Q: A methionine on the target, bacterial D-alanine--poly(phosphoribitol) ligase subunit 2, sits among aromatic side chains of the starting antibody Fv. What surrounds it?

The target sequence is: MTQLDRTYSQISEFVSRAFPLAKQREIGPDDSLFDNGIIDSMGTLEVIQFLEDEFGIEVSDEEMVDDHFESINRIARLVNSKLPDGLRDGQ

The starting heavy and light chains are: VH: EVQLEESGGGLVTPGGSLRLSCAASGYSLSDSYLSWVRQTPEKRLEWVAFISPYIGLTSYPDTVKGRFTISRDDAKNTLYLQMSSLQSEDTAMYYCTRYDYSRSEYWGRGTTLTVSS VL: QAVVTQESALTTSPGETVTLTCRSSTGSKTSFFLANWVQEKPDHLFTGLIGATSNREAGVPVRFSGSLIGGKAALTITGAQTEDEAIYFCALNYLGRTVFGGGTKLTVL

A model of the two together, with the target as the first chain:
Amino acid sequence: MTQLDRTYSQISEFVSRAFPLAKQREIGPDDSLFDNGIIDSMGTLEVIQFLEDEFGIEVSDEEMVDDHFESINRIARLVNSKLPDGLRDGQ
Amino acid sequence: EVQLEESGGGLVTPGGSLRLSCAASGYSLSDSYLSWVRQTPEKRLEWVAFISPYIGLTSYPDTVKGRFTISRDDAKNTLYLQMSSLQSEDTAMYYCTRYDYSRSEYWGRGTTLTVSS
Amino acid sequence: QAVVTQESALTTSPGETVTLTCRSSTGSKTSFFLANWVQEKPDHLFTGLIGATSNREAGVPVRFSGSLIGGKAALTITGAQTEDEAIYFCALNYLGRTVFGGGTKLTVL
């Protein structure tokens, strides 16, 4: 299992716990979290804090855009791009 | 259905402290975004505190940062606002609000704080 | 600091369509922008109407709708009724921080 796969799994598990509609609507890896009403501005704040705490990264204001937070896969790619080189295997 | 009831307001002198409570019934607060909002005597609405459900991330406007602390007790289904260093400008009706993600925003009936010498 | 601007007062008649607007003085990331509409009636009764710019809240009559028009949040009442006479506040939320407008007093003949 690659680091990207582990990153995805941790984010997916958090999203399912923090946003009950994600589980209820069976949100997949590339499904839009915004269009499906799973998260909004406040939910994004919750996700960002989780990412910083869990992965030890810092999400900048410039990175707080729809492109990065649209789906679980996009969030996982953002996180993986910010991990130290030794932790980005499988990218 | 969903009801929010604030309490703990009263008359306080400048520099004093007070804790407001907001009891919820009809559903659990544990999955909710919670805020305190006040309406001043001039009828302006001002947000004063926010707390997120899972991580417990808090935020405050500069006007109250360092003086006000939002917290919650999920076992008691109650939201709190601890206020210190109160000034006359803090005189207002204080409401708790609950925002269910992608649903409705519920408001309590408010509790009055008067800061006067 | 951001200032949120609303019309101070509007007058309409029963059956008419009226639109209230809400605008921020500063730019914000539109993808994370939330506009909420709240109705205040006497005795300090606040009722949420619209969340996340366009989501009509449960129990709110279908005549109320929210949208984003020309960079402004808008609340439209299609077929206003006398009980719609109230003060309407817009609230703009960005990452958990909220700024309220000054409120619009709607008079329905």
């Amino acid at each position: 299992m690659t680091q990207l796969d582990r990153t995805y799994s941790q984010i997916s598990e958090f999203v399912s716990r923090a946003f009950p509609l994600a589980k209820q609507r069976e949100i997949g890896p590339d499904d839009s979290l915004f269009d499906n009403g799973i998260i909004d501005s406040m939910g994004t704040l919750e996700v960002i804090q989780f990412l910083e705490d869990e992965f030890g990264i810092e999400v900048s204001d410039e990175e707080m855009v729809d492109d990065h937070f649209e789906s679980i896969n996009r969030i996982a790619r953002l996180v993986n791009s910010k991990l130290p080189d030794g932790l980005r295997d499988g990218q | 259905e969903v009801q929010l009831e604030e309490s703990g307001g009263g008359l306080v002198t400048p520099g004093g402290s007070l804790r407001l409570s907001c009891a919820a019934s009809g559903y659990s607060l544990s999955d909710s975004y919670l805020s305190w909002v006040r309406q001043t005597p001039e009828k302006r609405l001002e947000w004063v505190a926010f707390i997120s459900p899972y991580i417990g991330l808090t935020s405050y406007p500069d006007t109250v940062k360092g003086r006000f602390t939002i917290s919650r007790d999920d076992a008691k289904n109650t939201l709190y606002l601890q206020m210190s260093s109160l000034q006359s400008e803090d005189t207002a009706m204080y409401y708790c609000t609950r925002y269910d993600y992608s649903r409705s925003e519920y408001w309590g009936r408010g509790t009055t704080l008067t800061v006067s010498s | 600091q951001a200032v949120v601007t609303q019309e101070s007062a509007l007058t309409t008649s029963p059956g008419e369509t009226v639109t209230l607007t809400c605008r921020s003085s500063t730019g914000s990331k539109t993808s994370f922008f939330l506009a909420n509409w709240v109705q205040e009636k006497p005795d300090h009764l606040f009722t949420g109407l619209i969340g996340a710019t366009s989501n009509r809240e449960a129990g709110v009559p279908v005549r109320f709708s929210g949208s984003l028009i020309g960079g402004k949040a808008a609340l439209t009442i299609t077929g206003a009724q006398t009980e719609d006479e109230a003060i309407y506040f817009c609230a703009l939320n960005y990452l958990g921080r909220t700024v309220f407008g000054g409120g619009t007093k709607l008079t329905v003949l």

A: That is target Met42, which touches heavy Tyr33, Phe50 and Tyr99 and light Asn93. Nearby, target Glu46 hydrogen-bonds to CDR-H2, and target Ser41 to the light chain's backbone. Numbering runs sequentially along each chain, not by an antibody scheme. All structures and binding effects here are computed, and would need experiments to confirm them.

Q: Heavy Ile55 in CDR-H2 rests against target Glu46, Gln49 and Phe50. What does Ile55Leu do?

A: This mutant is far superior by the score and becomes the template, the design on which further mutations are made. Leucine keeps the backbone hydrogen bond to target Glu46 but leaves target Phe50, while heavy Leu57 gains contact with target Glu46 and heavy Tyr101 with target Leu21. Moving the side chain's branch outward may let the neighbouring loops settle more closely.

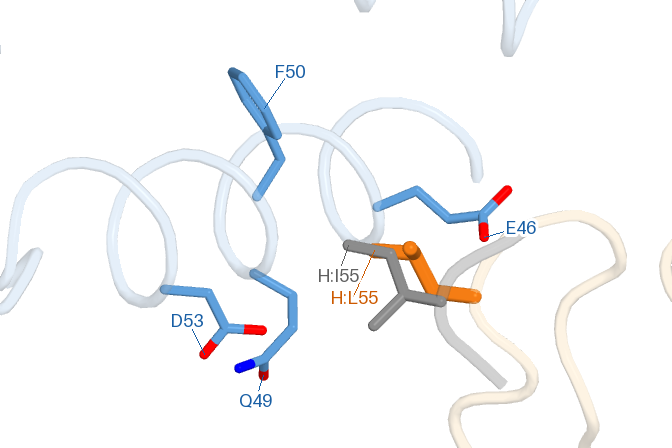
Heavy Ile55Leu, with the old side chain gray, the new one orange, and target Glu46, Gln49, Phe50 and Asp53 blue. Dashes in these pictures mark polar contacts in a single prediction; the text follows the consensus of the predictions, so the two can differ.

Q: Light Ser31 in CDR-L1 hydrogen-bonds to target Asp66. How does Ser31Thr compare?

A: It is about level by the score, so the template stays. Threonine makes the same contacts, which suggests that either hydroxyl serves and the extra methyl adds little.

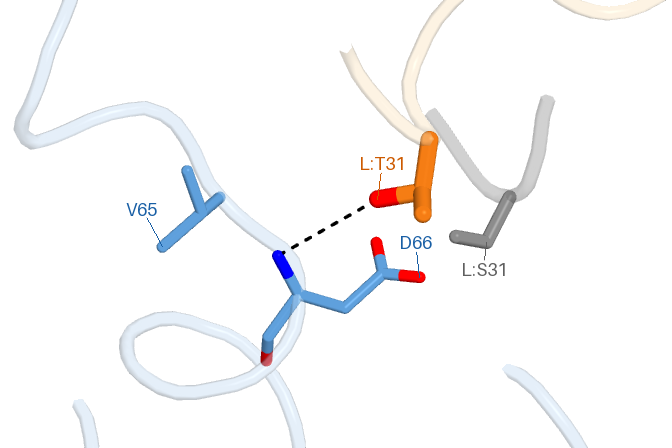
Light Ser31Thr beside target Val65 and Asp66.

Q: What about heavy Tyr33Gly in CDR-H1? The tyrosine lies against target Met42 and hydrogen-bonds to the backbone of target Gly43.

A: It is predicted to destabilize the complex greatly and is dropped. No reliable binding arrangement emerges. Removing the ring probably strips a wall from the pocket around the methionine, and glycine may also loosen the loop.

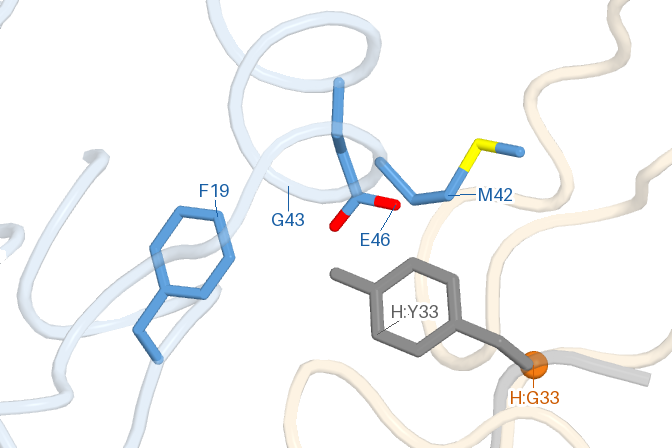
Heavy Tyr33Gly with target Phe19, Met42, Gly43 and Glu46.

Q: Heavy Arg103 in CDR-H3 hydrogen-bonds to the backbone of target Phe34. What follows from Arg103Gly?

A: The mutant is inferior by the score, so arginine remains. Glycine makes no consistent target contact, presumably because reaching this backbone takes a long hydrogen-bond donor.

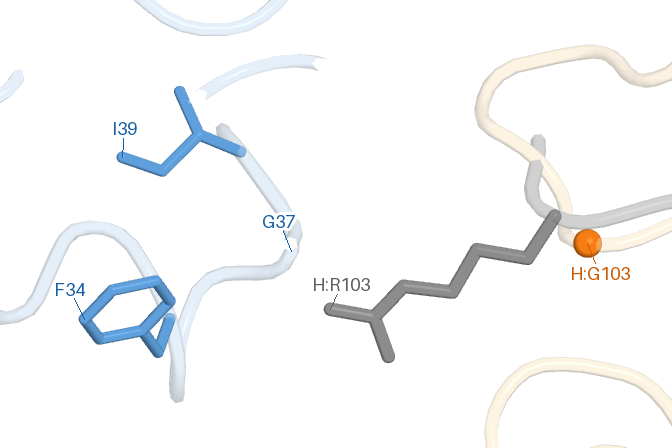
Heavy Arg103Gly near target Phe34, Gly37 and Ile39.

Q: Heavy Tyr54 in CDR-H2 covers target Phe14, Arg17 and Ala18, hydrogen-bonding to that arginine and, through its backbone, to target Glu46. And Tyr54Lys?

A: By the score it is far inferior, and tyrosine stays. The mutant cannot be placed on the target with confidence. Lysine lacks the broad ring and would bring positive charge near target Arg17, either of which could explain the loss.

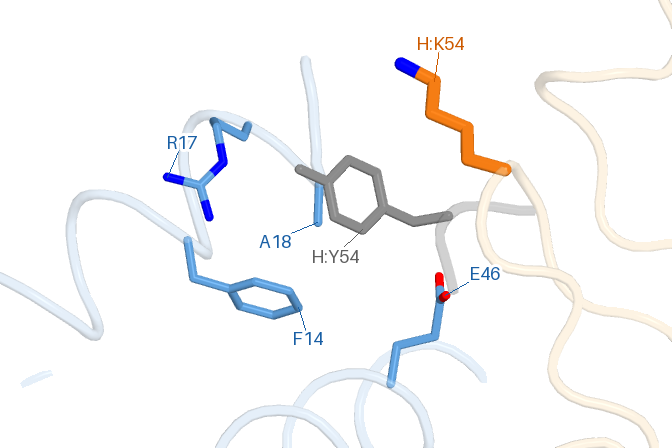
Heavy Tyr54Lys laid onto the earlier design's pose, with target Phe14, Arg17, Ala18 and Glu46.

Q: Light Leu95 in CDR-L3 touches target Thr44 and Leu45, and its backbone bonds to target Ser41. How does Leu95Tyr fare?

A: Strong destabilization is predicted, so leucine is retained. Tyrosine keeps the backbone bond and contacts target Ser41, Thr44 and Met64, even hydrogen-bonding to the Met64 backbone. However, both this position and heavy Phe50 lose target Leu45. The larger ring seems to disturb hydrophobic packing worth more than the new bond.

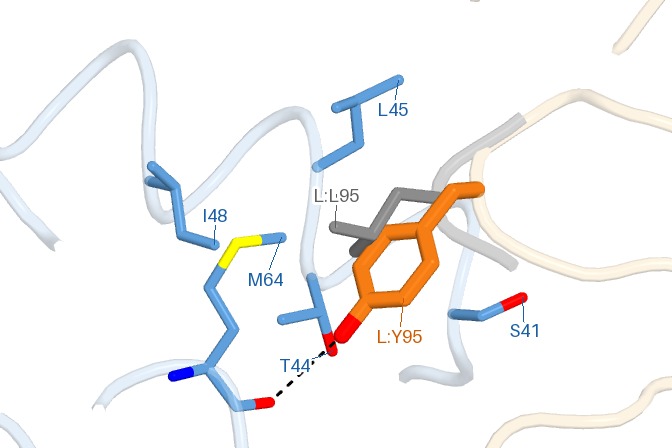
Light Leu95Tyr among target Ser41, Thr44, Leu45, Ile48 and Met64.

Q: Suppose light Ser31His and Phe32Gln come together in CDR-L1. The serine bonds to target Asp66, and the phenylalanine nestles against target Thr44, Met64, Val65 and Phe69.

A: The pair is inferior by the score and is set aside. Histidine touches target Phe34 and Asp66 without the hydrogen bond. Glutamine keeps a backbone bond to target Ser41 but packs only against target Phe34. Losing cover over a largely hydrophobic patch is a plausible cause, though the two mutations cannot be separated.

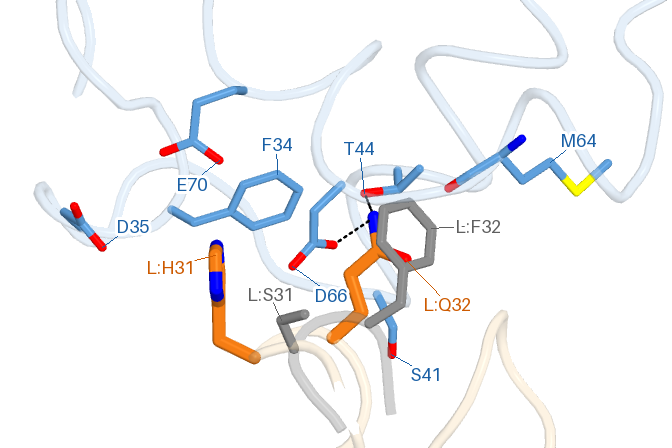
Light Ser31His and Phe32Gln with target residues including Phe34, Ser41, Thr44, Met64 and Asp66.

Q: What of heavy Tyr33Met with heavy Leu57Lys? The tyrosine meets target Met42 and Gly43, while the CDR-H2 leucine lies along target Leu45, Glu46 and Gln49.

A: Together they are predicted to destabilize the complex severely, and neither is kept. The modelled placement is too uncertain to give new contacts. As with Tyr33Gly, losing the ring may matter, but the lysine could also contribute.

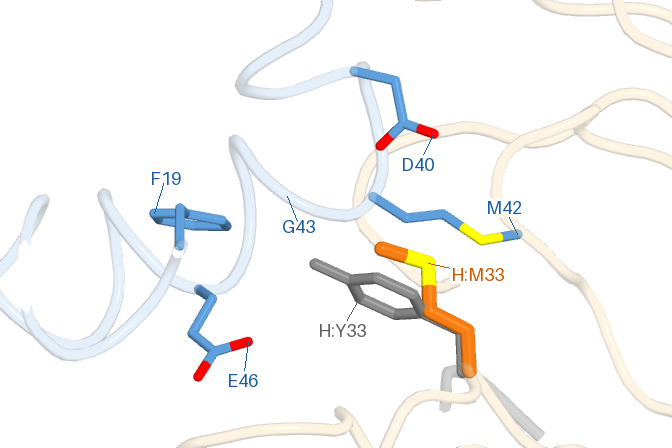
Heavy Tyr33Met with target Phe19, Asp40, Met42, Gly43 and Glu46.

Q: Light Leu34 in CDR-L1 touches target Asp40 and Ser41. What happens with Leu34Asp?

A: It is predicted to stabilize the complex, and this mutant becomes the template. Aspartate still touches target Ser41 and now hydrogen-bonds to its backbone. The backbone of light Asn93 also gains a bond to that serine, and heavy Leu55 reaches target Phe50. The added bonds apparently outweigh the like charge of target Asp40 close by.

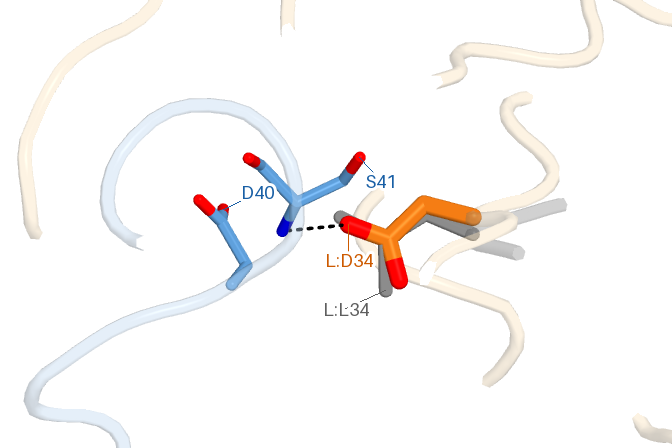
Light Leu34Asp next to target Asp40 and Ser41.

Q: Light Phe32 now contacts target Phe34, Thr44, Met64, Val65 and Phe69, while light Asn93 in CDR-L3 bonds to target Ser41 and touches target Met42. How do Phe32Leu and Asn93Asp do together?

A: The double mutant is superior by the score, and both mutations enter the template. Leucine keeps the backbone bond to target Ser41 and most of the patch, exchanging target Phe69 for Asp66. Aspartate stays against target Met42 but loses the serine bonds, and heavy Tyr33 gains a hydrogen bond to target Glu46. A small shift in fit may be responsible, but neither mutation can be credited alone.

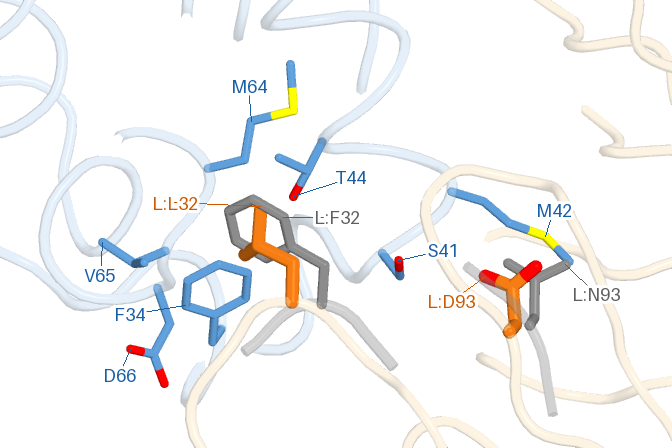
Light Phe32Leu and Asn93Asp with target Phe34, Ser41, Met42, Thr44, Met64, Val65 and Asp66.

Q: Light Gly96 in CDR-L3 only grazes target Met42. What does Gly96Asn bring?

A: A large predicted destabilization, so glycine stays. Asparagine reaches target Leu45, but heavy Phe50 loses that residue, light Leu95 loses target Ile48, and heavy Arg103 loses target Gly37. A side chain here probably crowds its neighbours out of position.

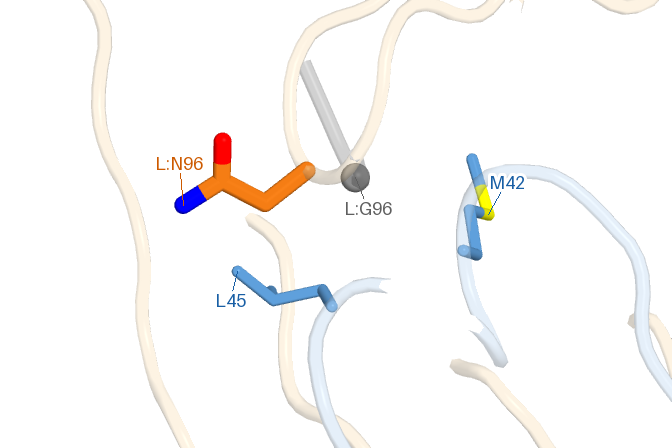
Light Gly96Asn beside target Met42 and Leu45.

Q: In this template, light Ser31 just brushes target Asp66. How does Ser31Thr behave here?

A: Again the score is essentially unchanged, and serine remains. Threonine hydrogen-bonds to the backbone of target Asp66, perhaps merely replacing a bond to water.

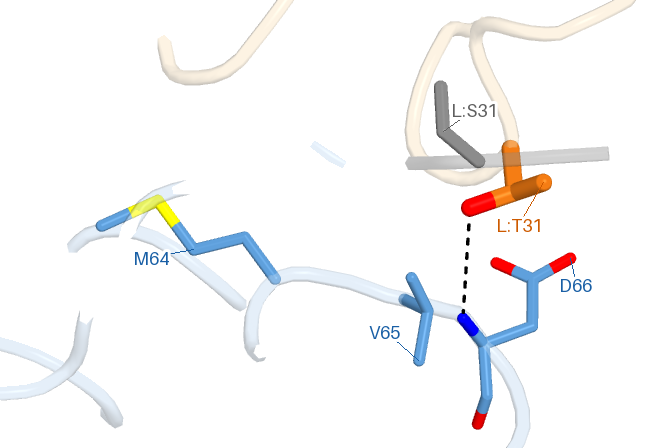
Light Ser31Thr with target Met64, Val65 and Asp66.

Q: And light Lys29Leu, at a CDR-L1 position with no persistent target contact?

A: It is predicted to leave stability about the same and is not adopted. Leucine makes no lasting contact either, which may be why. Light Ser31 gains contact with target Val65 and the light Leu32 backbone bonds to target Asp66, without evident benefit.

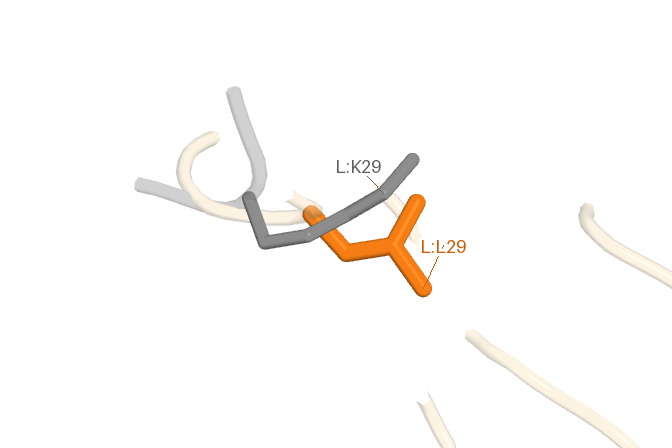
Light Lys29Leu, with no target residue near enough to draw.

Q: Heavy Phe50 in CDR-H2 spans target Met42 and Leu45. What is the effect of Phe50Leu?

A: This mutant is inferior by the score, so the ring is retained. Leucine touches only the methionine, and heavy Arg103 loses its contact with target Gly37 and its bond to the target Ile39 backbone. The smaller side chain is probably too short to bridge both hydrophobic residues.

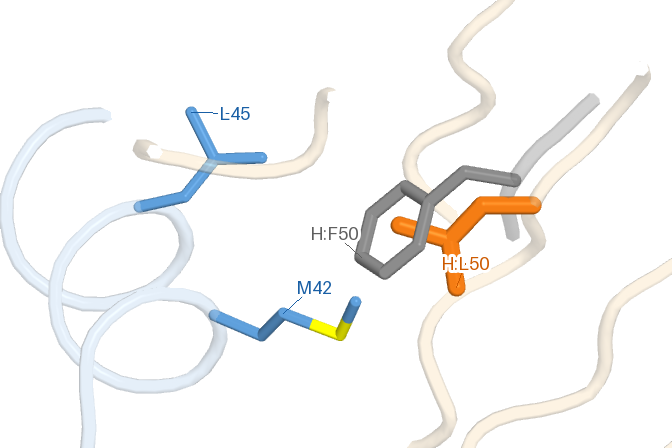
Heavy Phe50Leu with target Met42 and Leu45.

Q: Heavy Leu57 lies along target Leu45, Glu46 and Gln49. How about Leu57Tyr?

A: It is predicted to destabilize the complex, leaving the template as it is. Tyrosine keeps target Leu45 and Gln49 but loses Glu46, so a flat ring may fit this helix less snugly.

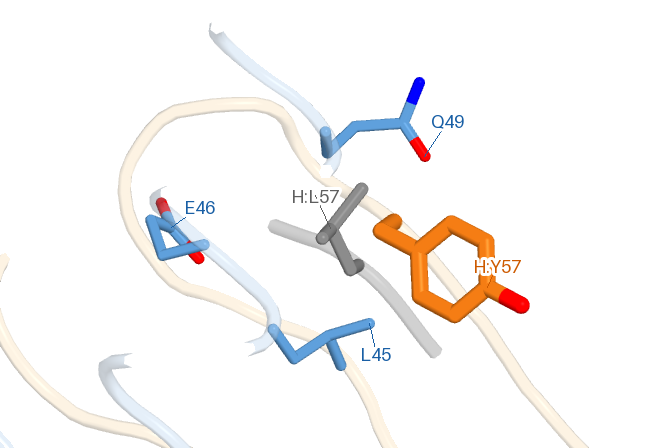
Heavy Leu57Tyr alongside target Leu45, Glu46 and Gln49.

Q: Which design comes out best overall?

A: The one carrying heavy Ile55Leu and light Phe32Leu, Leu34Asp and Asn93Asp. It is far superior to the start by the score, and its interface is predicted with confidence.

Its sequence is: VH: EVQLEESGGGLVTPGGSLRLSCAASGYSLSDSYLSWVRQTPEKRLEWVAFISPYLGLTSYPDTVKGRFTISRDDAKNTLYLQMSSLQSEDTAMYYCTRYDYSRSEYWGRGTTLTVSS VL: QAVVTQESALTTSPGETVTLTCRSSTGSKTSLFDANWVQEKPDHLFTGLIGATSNREAGVPVRFSGSLIGGKAALTITGAQTEDEAIYFCALDYLGRTVFGGGTKLTVL

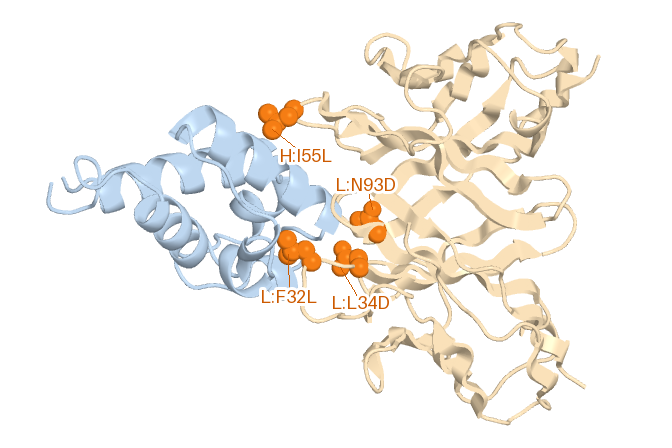
The whole final complex, with the target pale blue, the binder pale orange, and side chains that differ from the start as orange spheres.

Q: What does this target want from a binder?

A: The predictions favor aromatic walls around target Met42, from heavy Tyr33 and Phe50, with the unmutated heavy Tyr99 alongside. They favor heavy Tyr54 over target Arg17, leucines at heavy 55 and 57 around target Glu46, where heavy Ser52 also hydrogen-bonds, and a long donor such as heavy Arg103 reaching the target's loop backbone.

On the light chain, they favor aspartate at 34 bonding to target Ser41, leucine at 95 against target Leu45, and glycine at 96. A hydrophobic residue at light 32 and aspartate at light 93 are supported only by paired mutations. Serine and threonine serve equally at light 31, as do lysine and leucine at light 29.

The predictions argue against removing the heavy-chain rings at 33, 50 and 54, placing lysine beside target Arg17, or adding bulk around target Leu45, where new contacts can cost existing ones.